Designing a minibinder against a Rhizobiaceae DUF3237 protein

The target was a DUF3237 domain-containing protein from Rhizobiaceae. Its site was a surface of strands, loops and a little helix, mixing charged side chains with small hydrophobic patches.

Target sequence: MADAINSEFAFEIRAKVSKPLDFGAGRNGSRMVFRIIDGSVSGPKFEGRILPGGADYALVRADGVTVIEAHYVIQNIDGTCVYVKNKGLFIANKDAIDRMDRGDPVADEEVYFRAAPVFDAPDGPHSWLADRLFISTCRFSLDEVTIRVYTVL

Starting binder, 89 residues: MTKEEKLKKLEKKLDKFIEKLKKKGKFTEDELKGFKFFAKVLLKYKVFGDYYYGNYDEEYDEYKKLNIKDKNEFYDKFAKYHKEFKKLL

All structures and binding outcomes here came from prediction, and none was measured. Each mutant was made from the running best, initially the starting binder, and compared with it.

The first mutant combined Asn72Met and Phe74Leu in binder helix 4, where Asn72 grazed target Arg49 and Phe74 rested on target Ile77. The modelled interaction got much weaker. No reliable binding pose emerged; leucine may have covered Ile77 less well than the ring, but the changes were not separated.

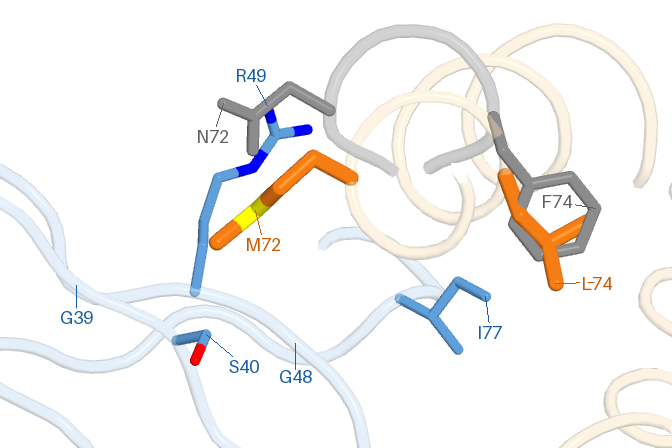
Asn72Met and Phe74Leu laid onto the earlier pose, with old side chains gray, new ones orange, and target residues, including Arg49 and Ile77, blue. Dashes in these pictures mark polar contacts in a single prediction; the description keeps to bonds found in a majority of the models.

Next came Tyr60Ser, Tyr63Lys, Asn72Tyr and Phe78His. In helix 3, Tyr60 hydrogen-bonded to the target's Gly43 backbone and Tyr63 to its Glu47; in helix 4, Asn72 grazed its Arg49 and Phe78 covered its Ile77 and Asp78. The set was predicted to be very harmful. The binder could not be placed confidently, plausibly because so much aromatic contact went at once.

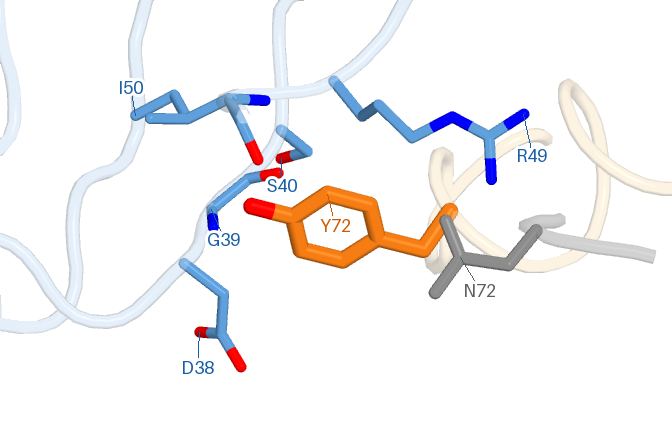
Asn72Tyr laid onto the earlier pose, near target Asp38 and Arg49.

Another mutant carried Lys46Ser, Asp50Ser, Asp61Asn and Asn72Asp. Lys46 in helix 2 and Asp61 in helix 3 had no steady contacts, while loop residue Asp50 brushed target Trp128 and Asn72 brushed target Arg49. The modelled interaction got much stronger, and this became the running best. Asp72 formed a salt bridge and a backbone hydrogen bond with Arg49, and Ser50 sat against target Ser127. Elsewhere, Phe37 reached target Pro44 and Tyr60 bonded to target Glu47, while Tyr45 stopped packing against target Gly124. Pairing an acid with the arginine was an appealing explanation, though no change was isolated.

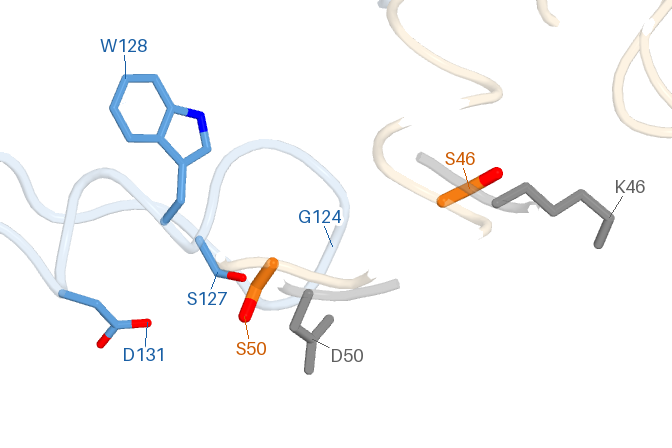
Asp50Ser and Lys46Ser with target Gly124, Ser127, Trp128 and Asp131.

Val41Ala and Phe78Arg altered a helix 2 residue that skimmed target Pro44 and the ring lying over target Ile77 and Asp78. Together they were expected to hurt badly. No dependable pose remained, suggesting that a possible charge pair with Asp78 could not make up for lost hydrophobic packing.

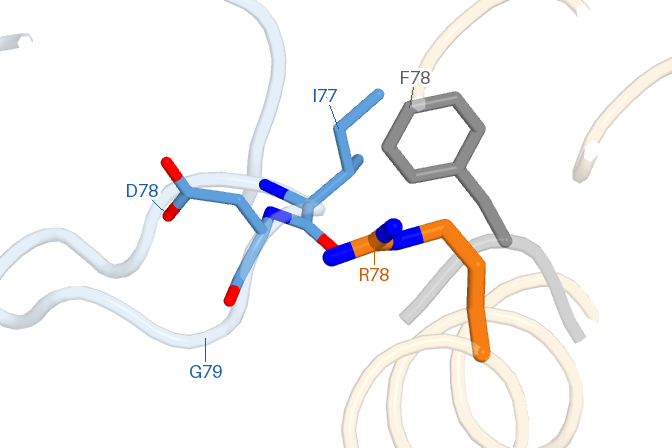
Phe78Arg with target Ile77, Asp78 and Gly79.

Lys86Leu changed a helix 4 residue with no lasting target contact. It was predicted to be helpful and was carried forward. Leucine made no steady contact either, and Ser50 lost its packing against target Ser127, so the contacts did not explain the gain.

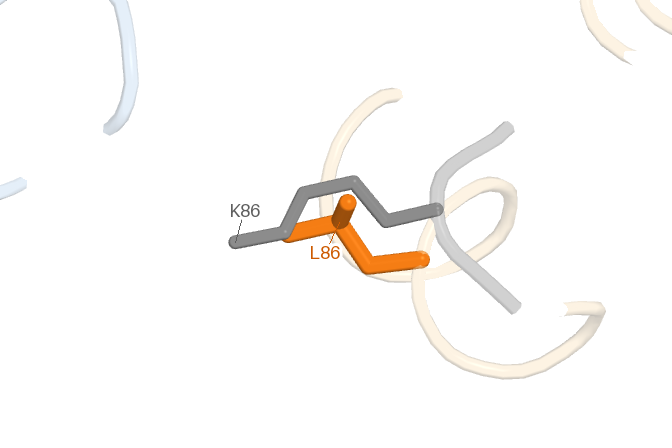
Lys86Leu, with no target residue close enough to draw.

Phe38Asn, Tyr45Trp and Ser46Ala in helix 2 came with Phe78Val. Phe38 had lain against the target's Glu47 and Ile77, Tyr45 against its Pro125 and Trp128, and Phe78 against its Ile77 and Asp78; Ser46 just reached its Pro125. The modelled interaction became far weaker. The pose was uncertain, perhaps because removing the rings at binder positions 38 and 78 uncovered Ile77.

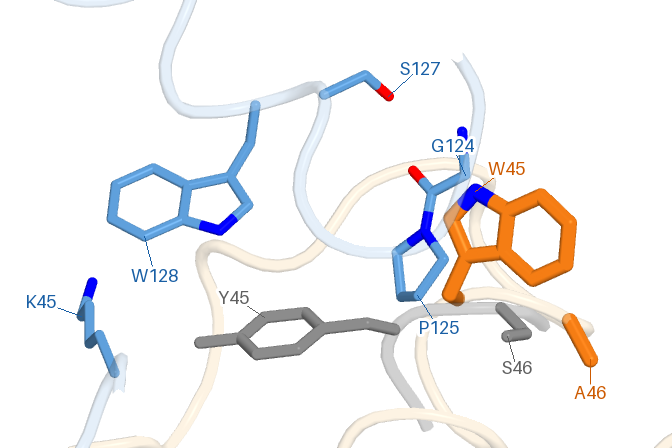
Tyr45Trp and Ser46Ala near target Pro125 and Trp128.

Ala79Val enlarged a helix 4 residue that lightly touched target Ile77, Asp78 and Gly79. This alone was predicted to be very harmful. No convincing complex formed, probably because the helix passed too close to that target loop to fit a branched side chain.

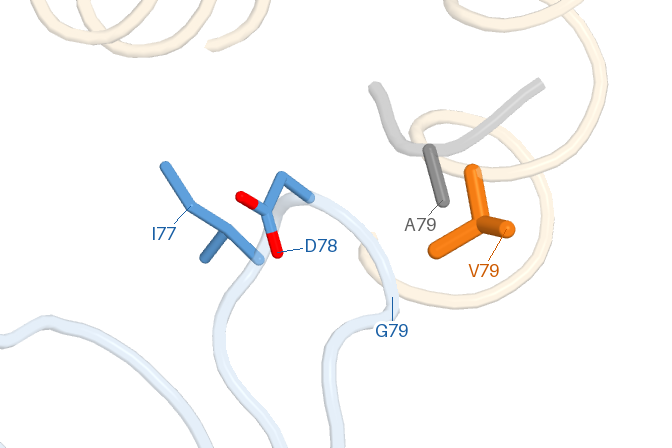
Ala79Val with target Ile77, Asp78 and Gly79.

Ala79Tyr changed the same alanine, alongside Phe74Asn, which replaced a ring resting on target Ile77. The pair was expected to hurt severely. The binder had no trustworthy placement, consistent with crowding at its position 79, lost hydrophobic contact at 74, or both.

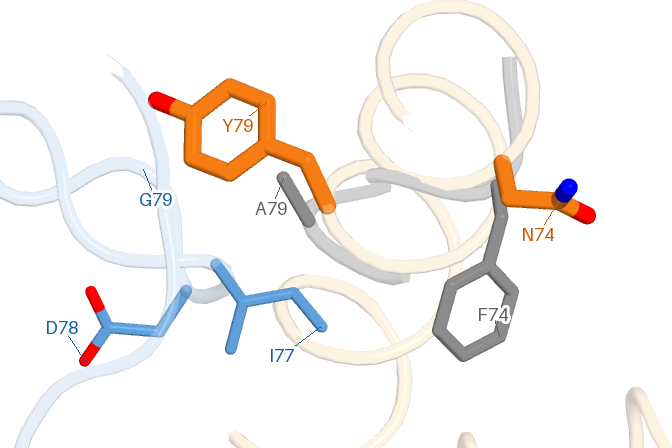
Ala79Tyr and Phe74Asn laid onto the earlier pose, by target Ile77, Asp78 and Gly79.

Tyr53Phe, Tyr60Trp, Phe74Leu and Phe78Pro followed. Loop residue Tyr53 grazed target Arg132, Tyr60 engaged target Gly43, Pro44 and Glu47, and both phenylalanines met target Ile77. The modelled interaction weakened greatly, leaving no reliable pose. Besides removing a ring, proline may have disrupted helix 4, since it cannot donate a backbone hydrogen bond.

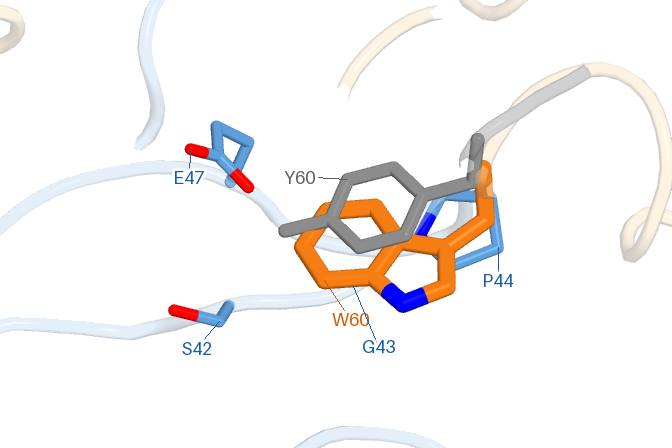
Tyr60Trp laid onto the earlier pose, near target Gly43, Pro44 and Glu47.

Phe37Ala and Lys71Leu replaced a helix 2 ring on target Pro44 and a helix 4 lysine just within reach of target Glu47. They were predicted to be highly harmful. Neither new residue held a steady contact. Tyr60 traded its hydrogen bonds to target Gly43 and Glu47 for one to target Ser42, and Ser50 lost one to target Asp131, although Tyr63 gained packing against Glu47. The damage may therefore have come through a shift in the surrounding interface.

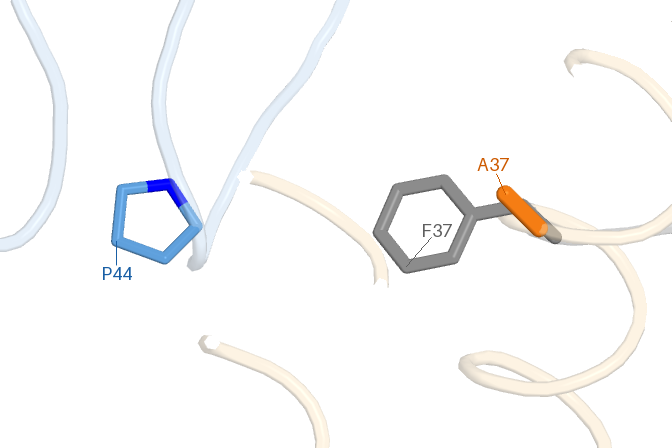
Phe37Ala with target Pro44.

Phe38Gln, Tyr45Glu, Ser50Lys and Tyr60Val were tried together. Phe38 had touched the target's Glu47 and Ile77, Tyr45 its Pro125 and Trp128, Ser50 its Asp131, and Tyr60 its Gly43, Pro44 and Glu47. A much weaker modelled interaction resulted. Without a credible pose, the loss of aromatic surface across the site was only a likely cause.

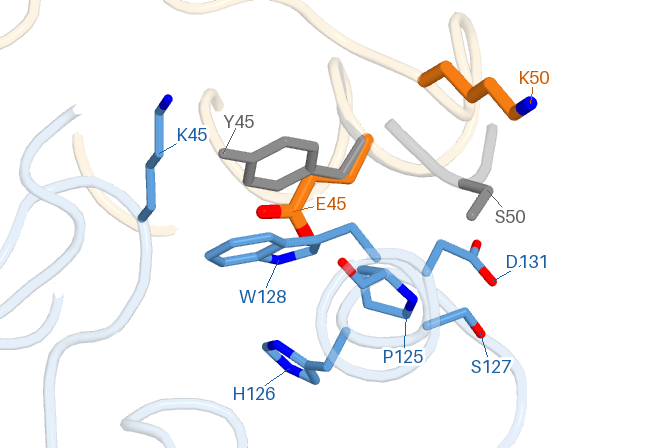
Ser50Lys and Tyr45Glu laid onto the earlier pose, near target Pro125, Trp128 and Asp131.

Leu42Asn and Tyr56His changed a helix 2 leucine lying against target Asp78 and Pro125 and a loop tyrosine against target Pro44. This mutant was expected to help and became the running best. Asn42 kept the Pro125 contact and hydrogen-bonded to Asp78, whereas His56 only skimmed Pro44. Binder Tyr52 gained a backbone hydrogen bond to target Arg132 and Tyr63 packed against target Glu47, but Phe37 left Pro44 and Asp57 approached the like-charged target Glu8. An amide plausibly suited the carboxylate of Asp78 better than leucine had, though either change could have been responsible.

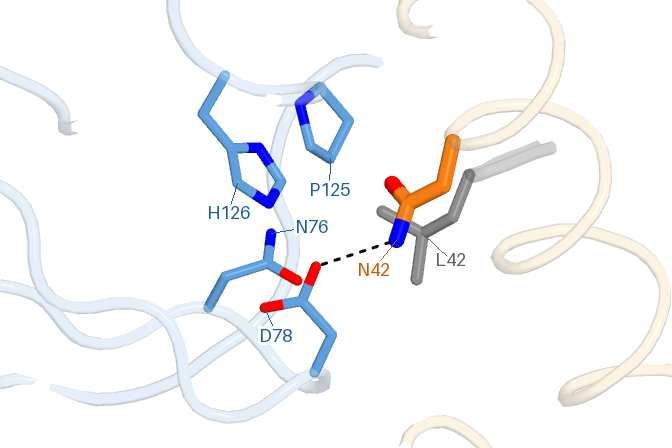
Leu42Asn with target Asn76, Asp78, Pro125 and His126.

The next mutant held Asn42Gln, Tyr45Val, Tyr63Phe and Phe74Tyr. Asn42 and Tyr63 had hydrogen-bonded to target Asp78 and Glu47 respectively, while Tyr45 covered target Pro125 and Trp128, and Phe74 met target Ile77. The combination was predicted to be very harmful. No pose was well supported. Even conservative swaps can alter reach or remove a bonding hydroxyl, but the culprit here was unclear.

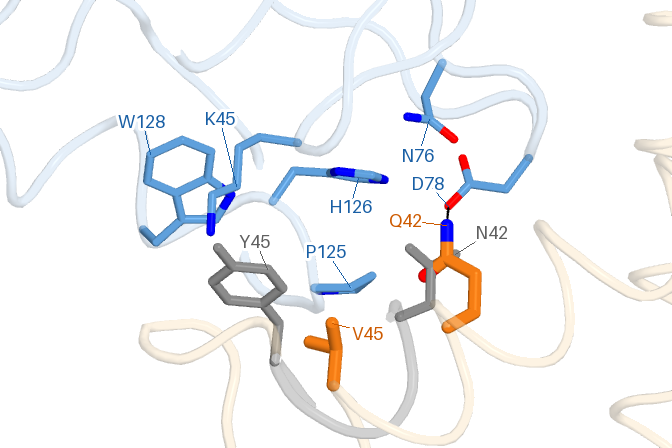
Asn42Gln and Tyr45Val near target Asp78, Pro125 and Trp128.

Tyr60Trp was then tested alone, replacing the ring that lay on target Gly43 and Pro44 and bonded to the Gly43 backbone. The modelled interaction got far weaker. Tryptophan kept the packing but not the hydrogen bond, and Asp72 lost its backbone bond to target Arg49. The position apparently needed tyrosine's shape and hydroxyl as well as aromatic surface.

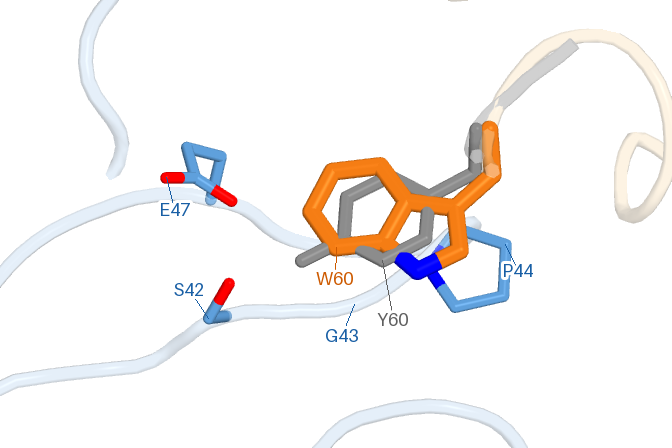
Tyr60Trp with target Ser42, Gly43, Pro44 and Glu47.

His56Gln, Asp57Gln, Tyr60Leu and Asp72Ser came together. His56 had grazed the target's Pro44, Asp57 sat near its Glu8, Tyr60 bonded to its Gly43, and Asp72 paired with its Arg49. These changes were expected to hurt greatly. The binder could not be positioned reliably; any relief of charge repulsion was probably outweighed by losing the tyrosine and the salt bridge.

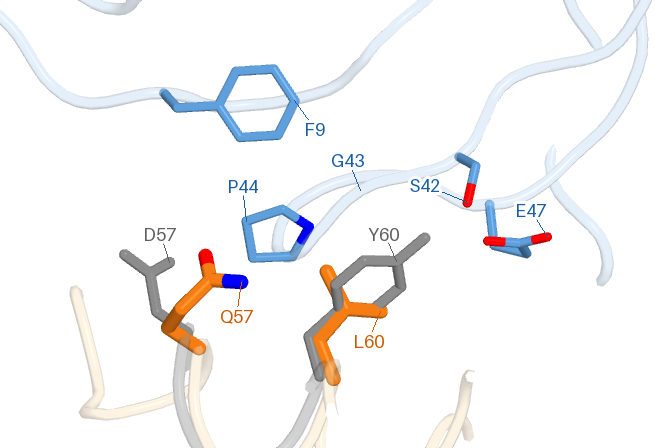
Tyr60Leu and Asp57Gln near target Gly43, Pro44 and Glu47.

Phe74Met exchanged a ring on target Ile77 for a flexible hydrophobic chain. It was predicted to be strongly harmful. Methionine hardly reached Ile77, and Asp57 moving away from target Glu8 did not compensate. Phenylalanine's particular fit seemed important, in keeping with the mutants that had leucine, asparagine or tyrosine here.

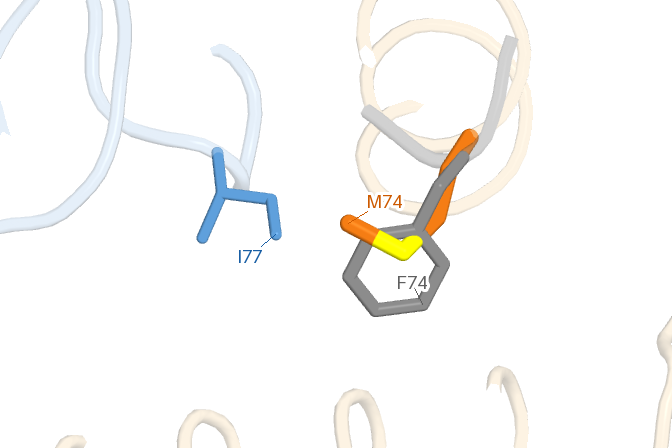
Phe74Met with target Ile77.

Tyr75Gln replaced a helix 4 residue that hydrogen-bonded to target Glu47 and stretched across target Glu47, Gly48, Arg49 and Ile77. The modelled interaction weakened sharply. Glutamine touched only Gly48 and Ile77, while Tyr63 lost its hydrogen bond to Glu47 and Asp72 its backbone bond to Arg49. The tyrosine probably both covered this strand and steadied neighbouring contacts.

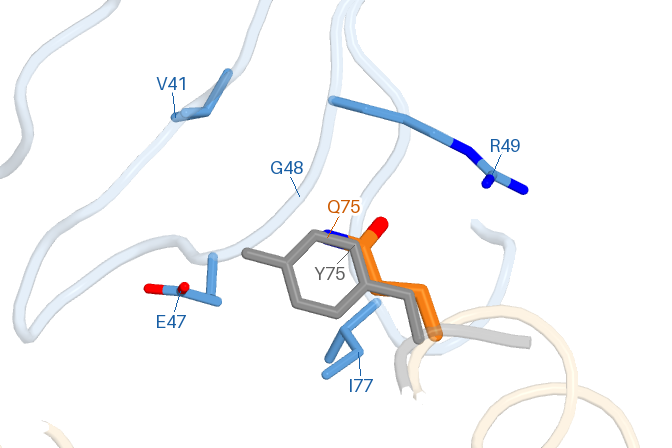
Tyr75Gln near target Glu47, Gly48, Arg49 and Ile77.

Tyr53Glu and Asp57Ala changed the loop ring resting on target Arg132 and the helix 3 acid near target Glu8. The pair was expected to hurt a great deal. Glu53 formed no salt bridge or other steady contact, and Ala57 merely brushed target Pro44. Lost ring packing may have outweighed the better charge match, though the alanine could also have contributed.

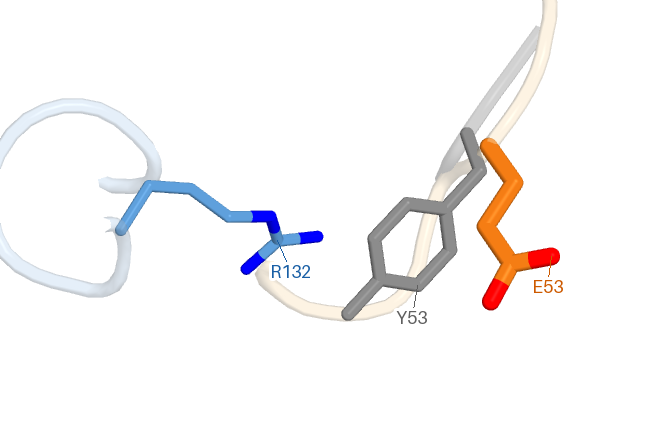
Tyr53Glu with target Arg132.

The best design overall carried Leu42Asn, Lys46Ser, Asp50Ser, Tyr56His, Asp61Asn, Asn72Asp and Lys86Leu. Its interface was confidently predicted, and its modelled interaction was much stronger than the starting binder's.

Final sequence: MTKEEKLKKLEKKLDKFIEKLKKKGKFTEDELKGFKFFAKVNLKYSVFGSYYYGNHDEEYNEYKKLNIKDKDEFYDKFAKYHKEFLKLL

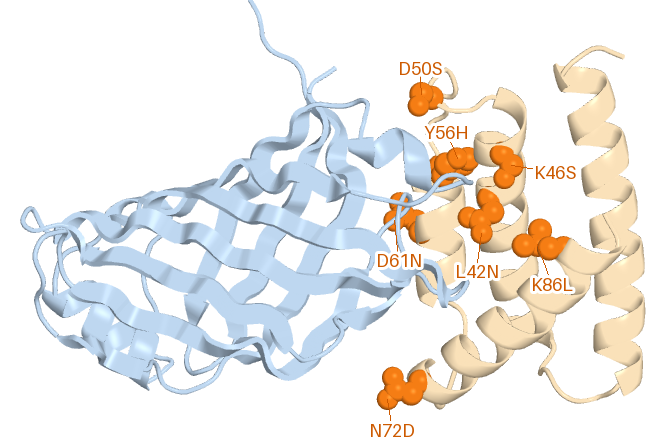
The whole final complex, with the target pale blue, the binder pale orange and side chains that differ from the start as orange spheres.

For this target, the predictions favored aromatic rings around its Ile77, supplied by binder Phe38, Phe74, Tyr75 and Phe78, plus a tyrosine at binder position 60 bonding to its Gly43 backbone. They also favored a small residue at binder position 79, where alanine ended up in a backbone hydrogen bond with Ile77. Single changes supported Tyr60, Phe74, Tyr75 and Ala79; the evidence for Phe38 and Phe78 came only from combinations.

Around that core, the favored design matched the target's polar groups: Tyr63, Lys71 and Tyr75 for its Glu47, Asp72 and Asp76 for its Arg49, Asn42 for its Asp78, and Ser50 for its Asp131. Binder Tyr45 covered target Pro125 and Trp128, and Tyr53 lay on target Arg132. The predictions argued against enlarging binder position 79, substituting merely similar side chains at 60 or 74, and trading well-seated rings for charged residues just because an opposite charge lay nearby.